Scientist: How does a minibinder grip a surface that mixes exposed hydrophobic side chains with lysines, arginines and histidines? That is the problem this Maf-like protein poses.

The target is MKITICGSLHFIKEMRHVESQLKELEHDVLMPESAKEGMEKINWNNLKKDNVNEFSRLRGEKILLHLNKIDSSDAVLILNYDKHGKTNYIGPNTFLEMGYAFGMKKKIFTLNPLPEDSHNDELVSMNPININNELHNIQ

The starting binder is SLLDLLSEEQLEVARRLAREYGFENEEDFIYFLADYFFFDDDDDDFFDDFDAEERQFAEELKELIQNA

The two are predicted to dock like this:
């Protein structure tokens, strides 16, 4: 299965471990894209003069790059680890990516149960499949 | 490039962090960290394992990106 990993870059070490395990299970894995390509084009010597709108534009480009990876995939895997004071955290970018995957009719797997925050109704309505930290359940 | 704005001492710290975090080189790690600050993700506990030198580097890079 071709799987795009979604989650906070706070968990980059965990993401690399999960990527390795999914590859051992013979999945194709797409990781979150760094903004390196867009950031290399910024004129860092004149940053203040040109950059208020450029950062917003670069954020948009990064979002679209990751959405394109979701388009090419069969499923997304949401790495919703605990993040300082919040259980099974799903942040704004991950929530956006889940909505996109849902709209494109991709399977949505979550590593852990859904968070019980103010967006729980929306999350449940997207029919994600909780794999309870068991990667072999991705089928 | 962003690397042109960094001292050799800062680049050496970045090389150490790149190895620790599984990046192929310091450039990849520097842009990863810039991306992290750019998306303004919560960074309170991400840097908890950084030593004083590494934390100073991260603060210098953040200041360069956000205040330059």
């Amino acid at each position: 299965m071709k799987i795009t990993i979604c989650g906070s870059l706070h968990f980059i070490k965990e993401m690399r471990h999960v990527e390795s395990q999914l590859k051992e299970l013979e999945h194709d894995v797409l990781m979150p894209e760094s903004a390196k390509e867009g950031m290399e084009k910024i004129n860092w010597n004149n940053l203040k003069k040109d950059n208020v709108n450029e950062f917003s534009r670069l954020r948009g480009e990064k979002i679209l790059l990751h959405l394109n990876k979701i388009d090419s995939s069969d499923a997304v895997l949401i790495l919703n680890y605990d993040k300082h004071g919040k259980t099974n955290y799903i942040g704004p970018n991950t929530f956006l990516e889940m909505g996109y995957a849902f709209g494109m009719k991709k399977k949505i797997f979550t590593l852990n149960p859904l968070p019980e925050d103010s967006h729980n109704d929306e999350l449940v309505s997207m029919n994600p499949i909780n794999i309870n930290n068991e990667l072999h359940n991705i089928q | 490039s962003l690397l042109d704005l960094l001292s050799e001492e800062q680049l050496e710290v970045a090389r150490r962090l790149a190895r620790e975090y599984g990046f192929e080189n310091e450039e990849d790690f520097i842009y990863f960290l810039a991306d992290y600050f750019f998306f303004d993700d919560d960074d309170d506990d991400f840097f908890d394992d950084f030593d004083a030198e590494e934390r100073q580097f991260a603060e210098e890079l953040k200041e360069l990106i956000q205040n330059a």

Colleague: Its second helix lies across the site, with acidic residues near the target's positive charges and leucines against the target's W44. Every structure and binding effect here is computed, not measured.

Scientist: The first round is L5H/Y36F. Binder L5 rests on target W44, and binder Y36 on target L9 and H10. Is this likely to make the binder stickier?

Colleague: No, likely unchanged. H5 packs on target W44 and L47 and hydrogen-bonds to the W44 backbone, while F36 keeps the tyrosine's partners. The starting design remains the template, our best so far.

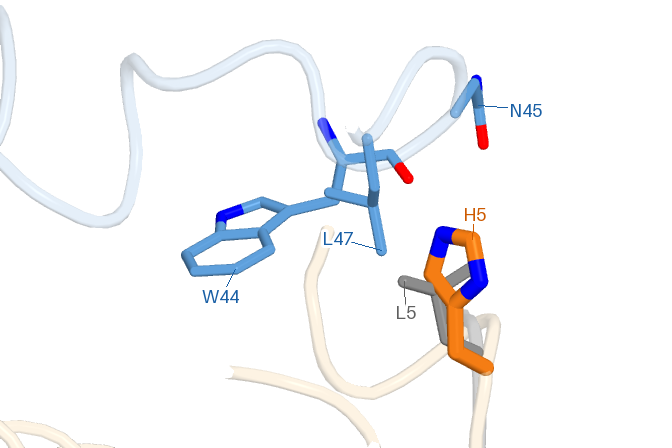
L5H near target W44, N45 and L47, with the old side chain gray, the new one orange and target residues blue. Only one of the repeated predictions is pictured each time, with dashes for its possible hydrogen bonds; the text follows the consensus of the predictions, so the two can differ.

Scientist: Binder D35 touches target A35 and forms a salt bridge with target K62. How does D35L look?

Colleague: Unremarkable, with predicted binding about the same, so the template stays. Leucine packs against K62 instead, and that may offset the lost charge pairing.

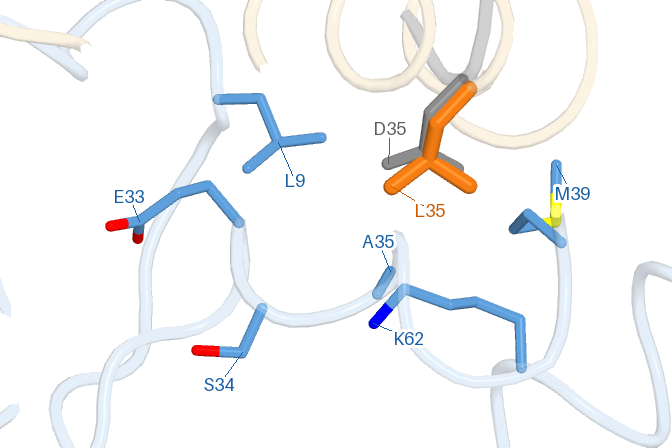
D35L near target L9, A35 and K62.

Scientist: Binder D42 has no steady contact, and binder I65 only grazes target W44 and F55. Is binding impaired by D42V/I65L?

Colleague: Not at all; it's predicted to be greatly enhanced, and this becomes the template. L65 settles against W44, while V42 just brushes target H84. Binder D35 also gains contact with target L9 and a hydrogen bond to the target's A35 backbone. Leucine may fit the tryptophan better than isoleucine does, but neither edit can take the credit alone.

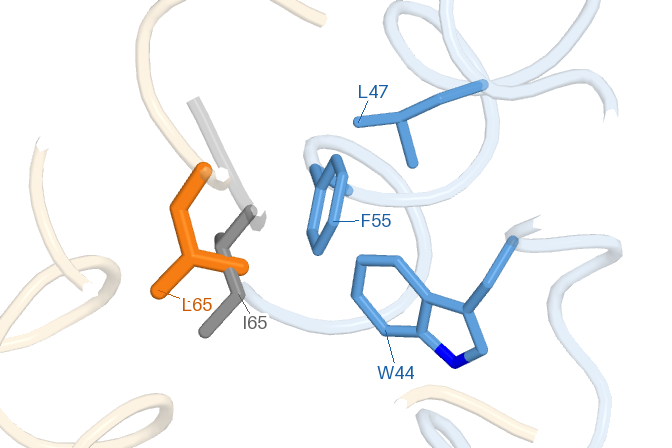
I65L near target W44, L47 and F55.

Scientist: Binder Y31 lies across target K36, M39 and E40. Is Y31Q likely to add stickiness?

Colleague: No, likely far less sticky, so it's dropped. Glutamine keeps M39 and hydrogen-bonds to target W44, but the other packing goes, as does the salt bridge from binder D28 to K36. A broad ring probably covers those long side chains better.

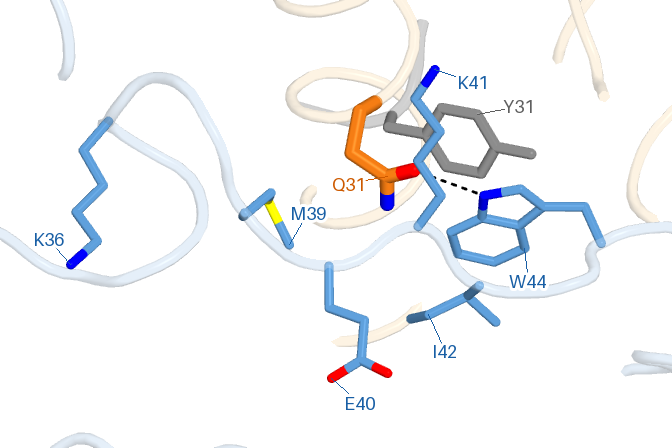
Y31Q near target K36, M39, E40 and W44.

Scientist: In this template, binder Y36 also hydrogen-bonds to target H10. Binder D43 packs on target H10, K83 and H84, and bonds to the H84 backbone. How does Y36H/D43T look?

Colleague: Poor; modelled binding deteriorates sharply, and the template stands. H36 makes no steady contact, and T43 retains only H84. Both positions let go of H10, which could explain it, though their shares can't be separated.

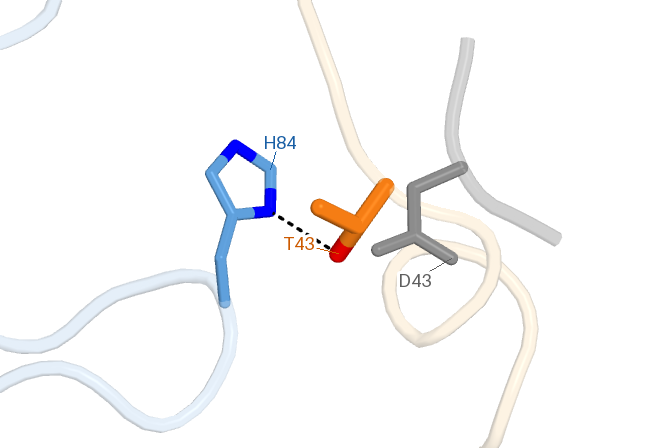
D43T near target H84, with the old binder laid onto the new pose.

Scientist: Binder F39 nestles among target A35, M39, F55, L58, R59 and K62, its backbone bonding to target N93. Is binding impaired by F39L?

Colleague: Yes, it's predicted to be impaired, so phenylalanine stays. Leucine reaches only R59 and K62, and seems too small to fill this hydrophobic pocket.

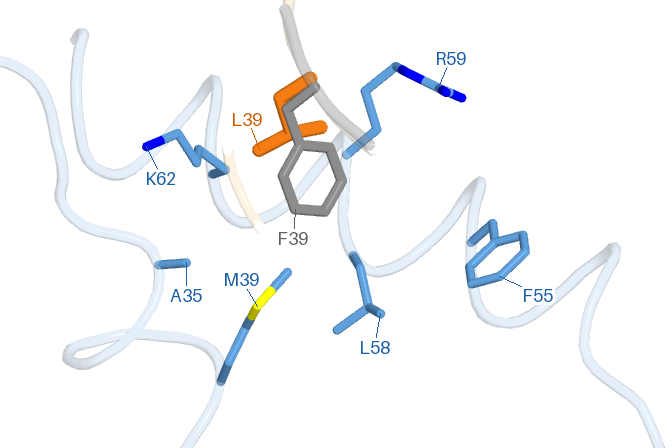
F39L near target M39, F55, L58, R59 and K62.

Scientist: Is F39Y, in that same pocket, likely to make the binder stickier?

Colleague: No, likely less sticky, and it isn't kept. Tyrosine retains much of the packing and hydrogen-bonds to the target's F55 backbone, but loses L58 and K62. Accommodating the hydroxyl may displace the ring, so the pocket appears to care about both size and polarity.

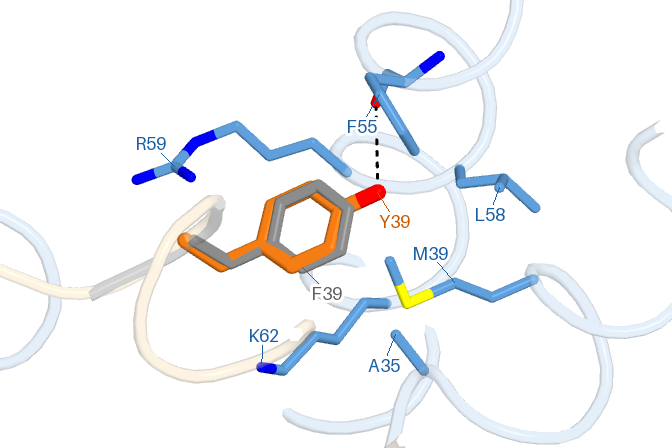
F39Y near target A35, M39, F55 and R59.

Scientist: The binder's C-terminal A68 touches target L47. How does A68L look?

Colleague: Promising: computed binding improves, and the edit joins the template. Leucine keeps L47 and also reaches target W44, presumably burying hydrophobic surface that alanine is too short to cover.

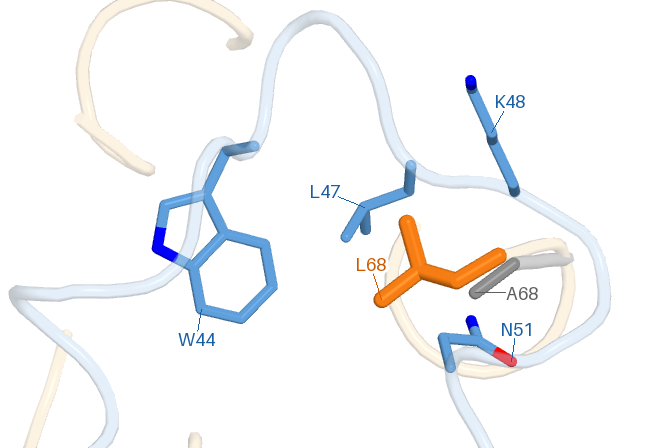
A68L near target W44, L47, K48 and N51.

Scientist: Binder Y36 packs on target L9 and H10 and hydrogen-bonds to the latter, while binder Q66 has no steady contact. Is binding impaired by Y36F/Q66N?

Colleague: Yes, severely in the prediction, so neither is kept. F36 still packs but cannot make the hydrogen bond, N66 finds no partner, and binder F39 loses target M39 and L58. The hydroxyl may matter now: the starting design lacks that bond, which could be why it tolerates Y36F in the first round.

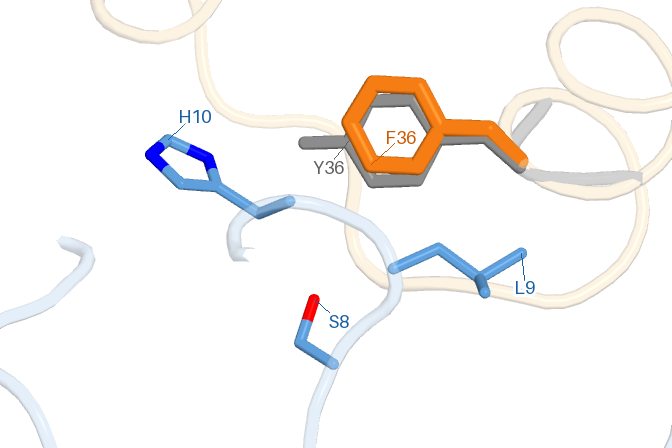
Y36F near target S8, L9 and H10.

Scientist: Binder L5 still rests on target W44. Is L5P likely to make it stickier?

Colleague: No, likely far less sticky, and it's discarded. No reliable bound arrangement emerges, so there are no contacts to interpret. Proline restricts the backbone and lacks an amide hydrogen, which might distort this loop in a way histidine doesn't.

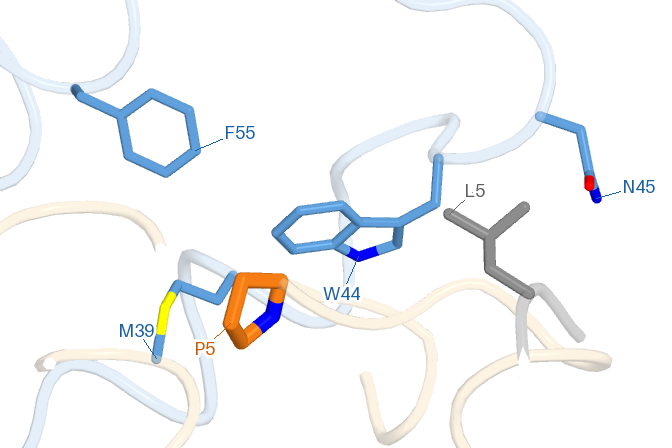
L5P near target W44 and N45, with the variant laid onto the earlier design's pose.

Scientist: How does Q66N look alone, at that binder position with no steady partner?

Colleague: Unremarkable, with expected binding essentially unchanged and the template retained. N66 again makes no steady contact. That points to Y36F, alone or in combination, as the trouble in their shared round.

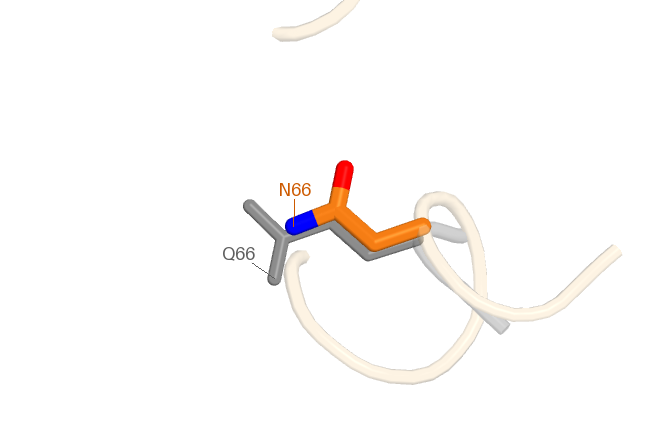
Q66N, with no target residue close enough to be drawn.

Scientist: Binder E20 now only skims target K13, and binder Y36 has its hold on target L9 and H10. Is binding impaired by E20H/Y36F?

Colleague: Yes, the predicted loss is large, so the template stays. H20 packs on K13 and hydrogen-bonds to it, while F36 again lacks the bond to H10. Either edit could be responsible.

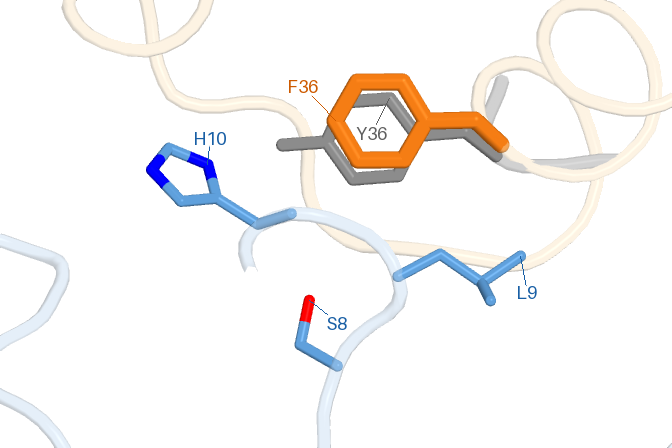
Y36F near target S8, L9 and H10.

Scientist: Then take E20H by itself, replacing that light touch on target K13. Is it likely to add stickiness?

Colleague: No, likely far less sticky, so it's dropped too. H20 hydrogen-bonds to K13, and farther away binder D40 loses its salt bridge with target K83. The local contacts don't explain so large a fall. Perhaps the negative charge helps near K13 even without close contact. The previous round therefore says little about Y36F.

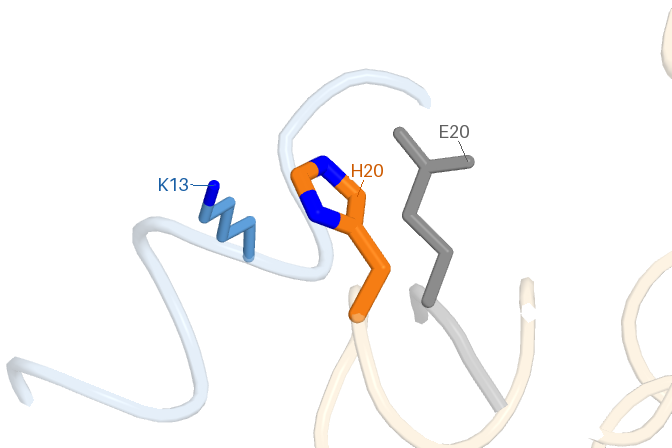
E20H near target K13.

Scientist: Binder S1 brushes target W44 and N45, and binder D43 sits against target H10, K83 and H84. How does S1I/D43P look?

Colleague: Poor; predicted binding deteriorates greatly, and the template holds. I1 has no steady contact, P43 only grazes H10, and the binder shifts, with its L2 and L5 leaving W44. Losing the aspartate's anchorage is a plausible cause, but isn't isolated.

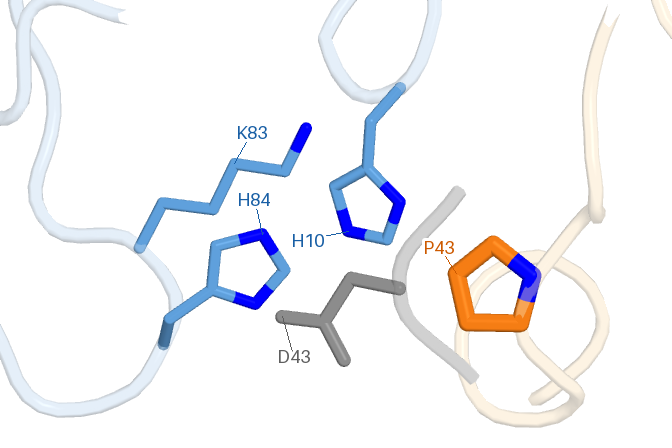
D43P near target H10, K83 and H84.

Scientist: Binder F23 packs on target R16. Binder D35 touches target L9 and A35, bonds to the A35 backbone and pairs with target K62. Is binding impaired by F23Y/D35E?

Colleague: Yes, modelled binding is impaired, so both are left out. E35 keeps those interactions and adds target E33 and the S34 backbone, while Y23 merely skims target I12, R16 and E33. Looser packing on R16, or bringing two glutamates together, might outweigh the added contacts.

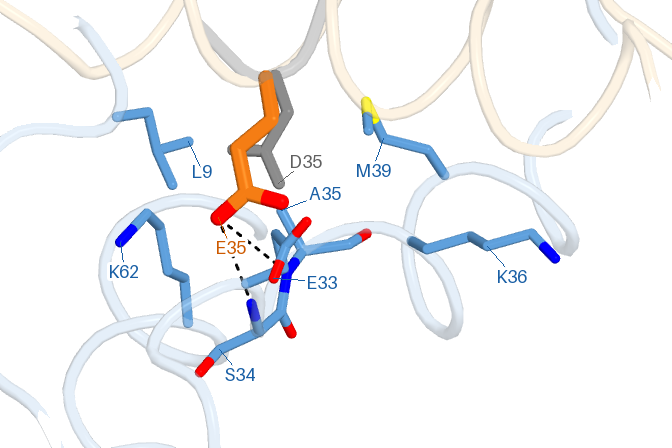
D35E near target L9, E33, S34, A35 and K62.

Scientist: Binder F38 packs on target F55, and its backbone hydrogen-bonds to target R59. Is F38M likely to make the binder stickier?

Colleague: Yes, likely stickier, and it becomes the template. Methionine keeps the same partners, so the contacts don't explain the gain. Its flexible chain may simply fit F55 more comfortably.

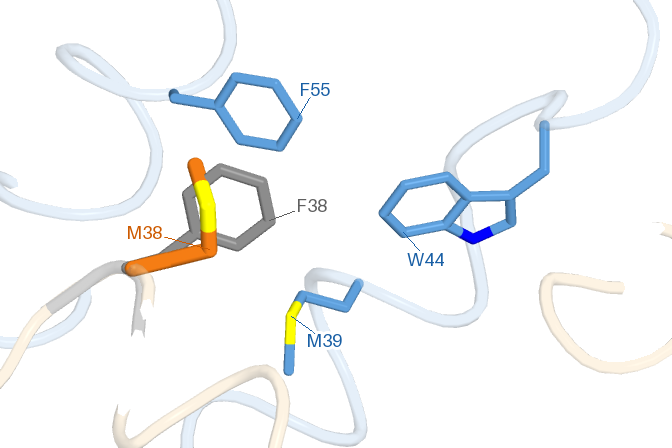
F38M near target M39, W44 and F55.

Scientist: Which design comes out best overall?

Colleague: The one carrying F38M/D42V/I65L/A68L. It is predicted to bind far better than the start, with a confidently modelled interface.

Its sequence is SLLDLLSEEQLEVARRLAREYGFENEEDFIYFLADYFMFDDVDDDFFDDFDAEERQFAEELKELLQNL

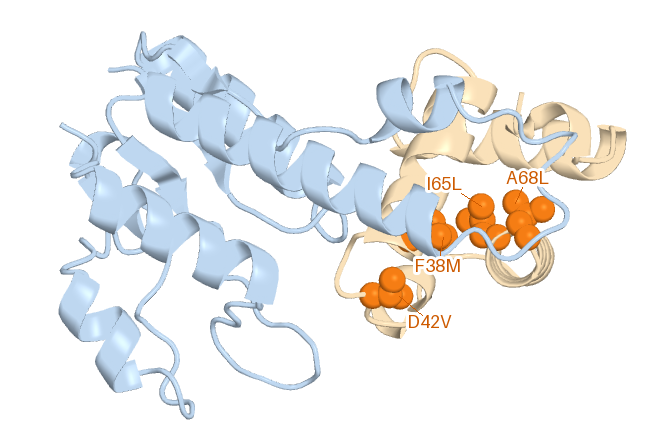
The whole final complex, with the target pale blue, the binder pale orange and side chains that differ from the start as orange spheres.

Scientist: So what does this target want from a binder?

Colleague: The predictions favor hydrophobic cover for target W44, supplied by binder leucines 2, 5, 65 and 68. On the binder's second helix, they favor tyrosine at 31 across target K36, M39 and E40, methionine at 38 against target F55, and phenylalanine at 39 in the pocket beside it. Tyrosine at binder 36 appears preferable once it can hydrogen-bond to target H10.

Around that core, binder aspartates 40, 41 and 43 engage target K83 and H84, and glutamate at binder 20 is preferred over histidine. The predictions argue against shrinking the rings at binder 31 or 39, adding a hydroxyl at 39, or putting proline at 5. Replacing binder D43 also looks risky, although that evidence comes only from paired edits.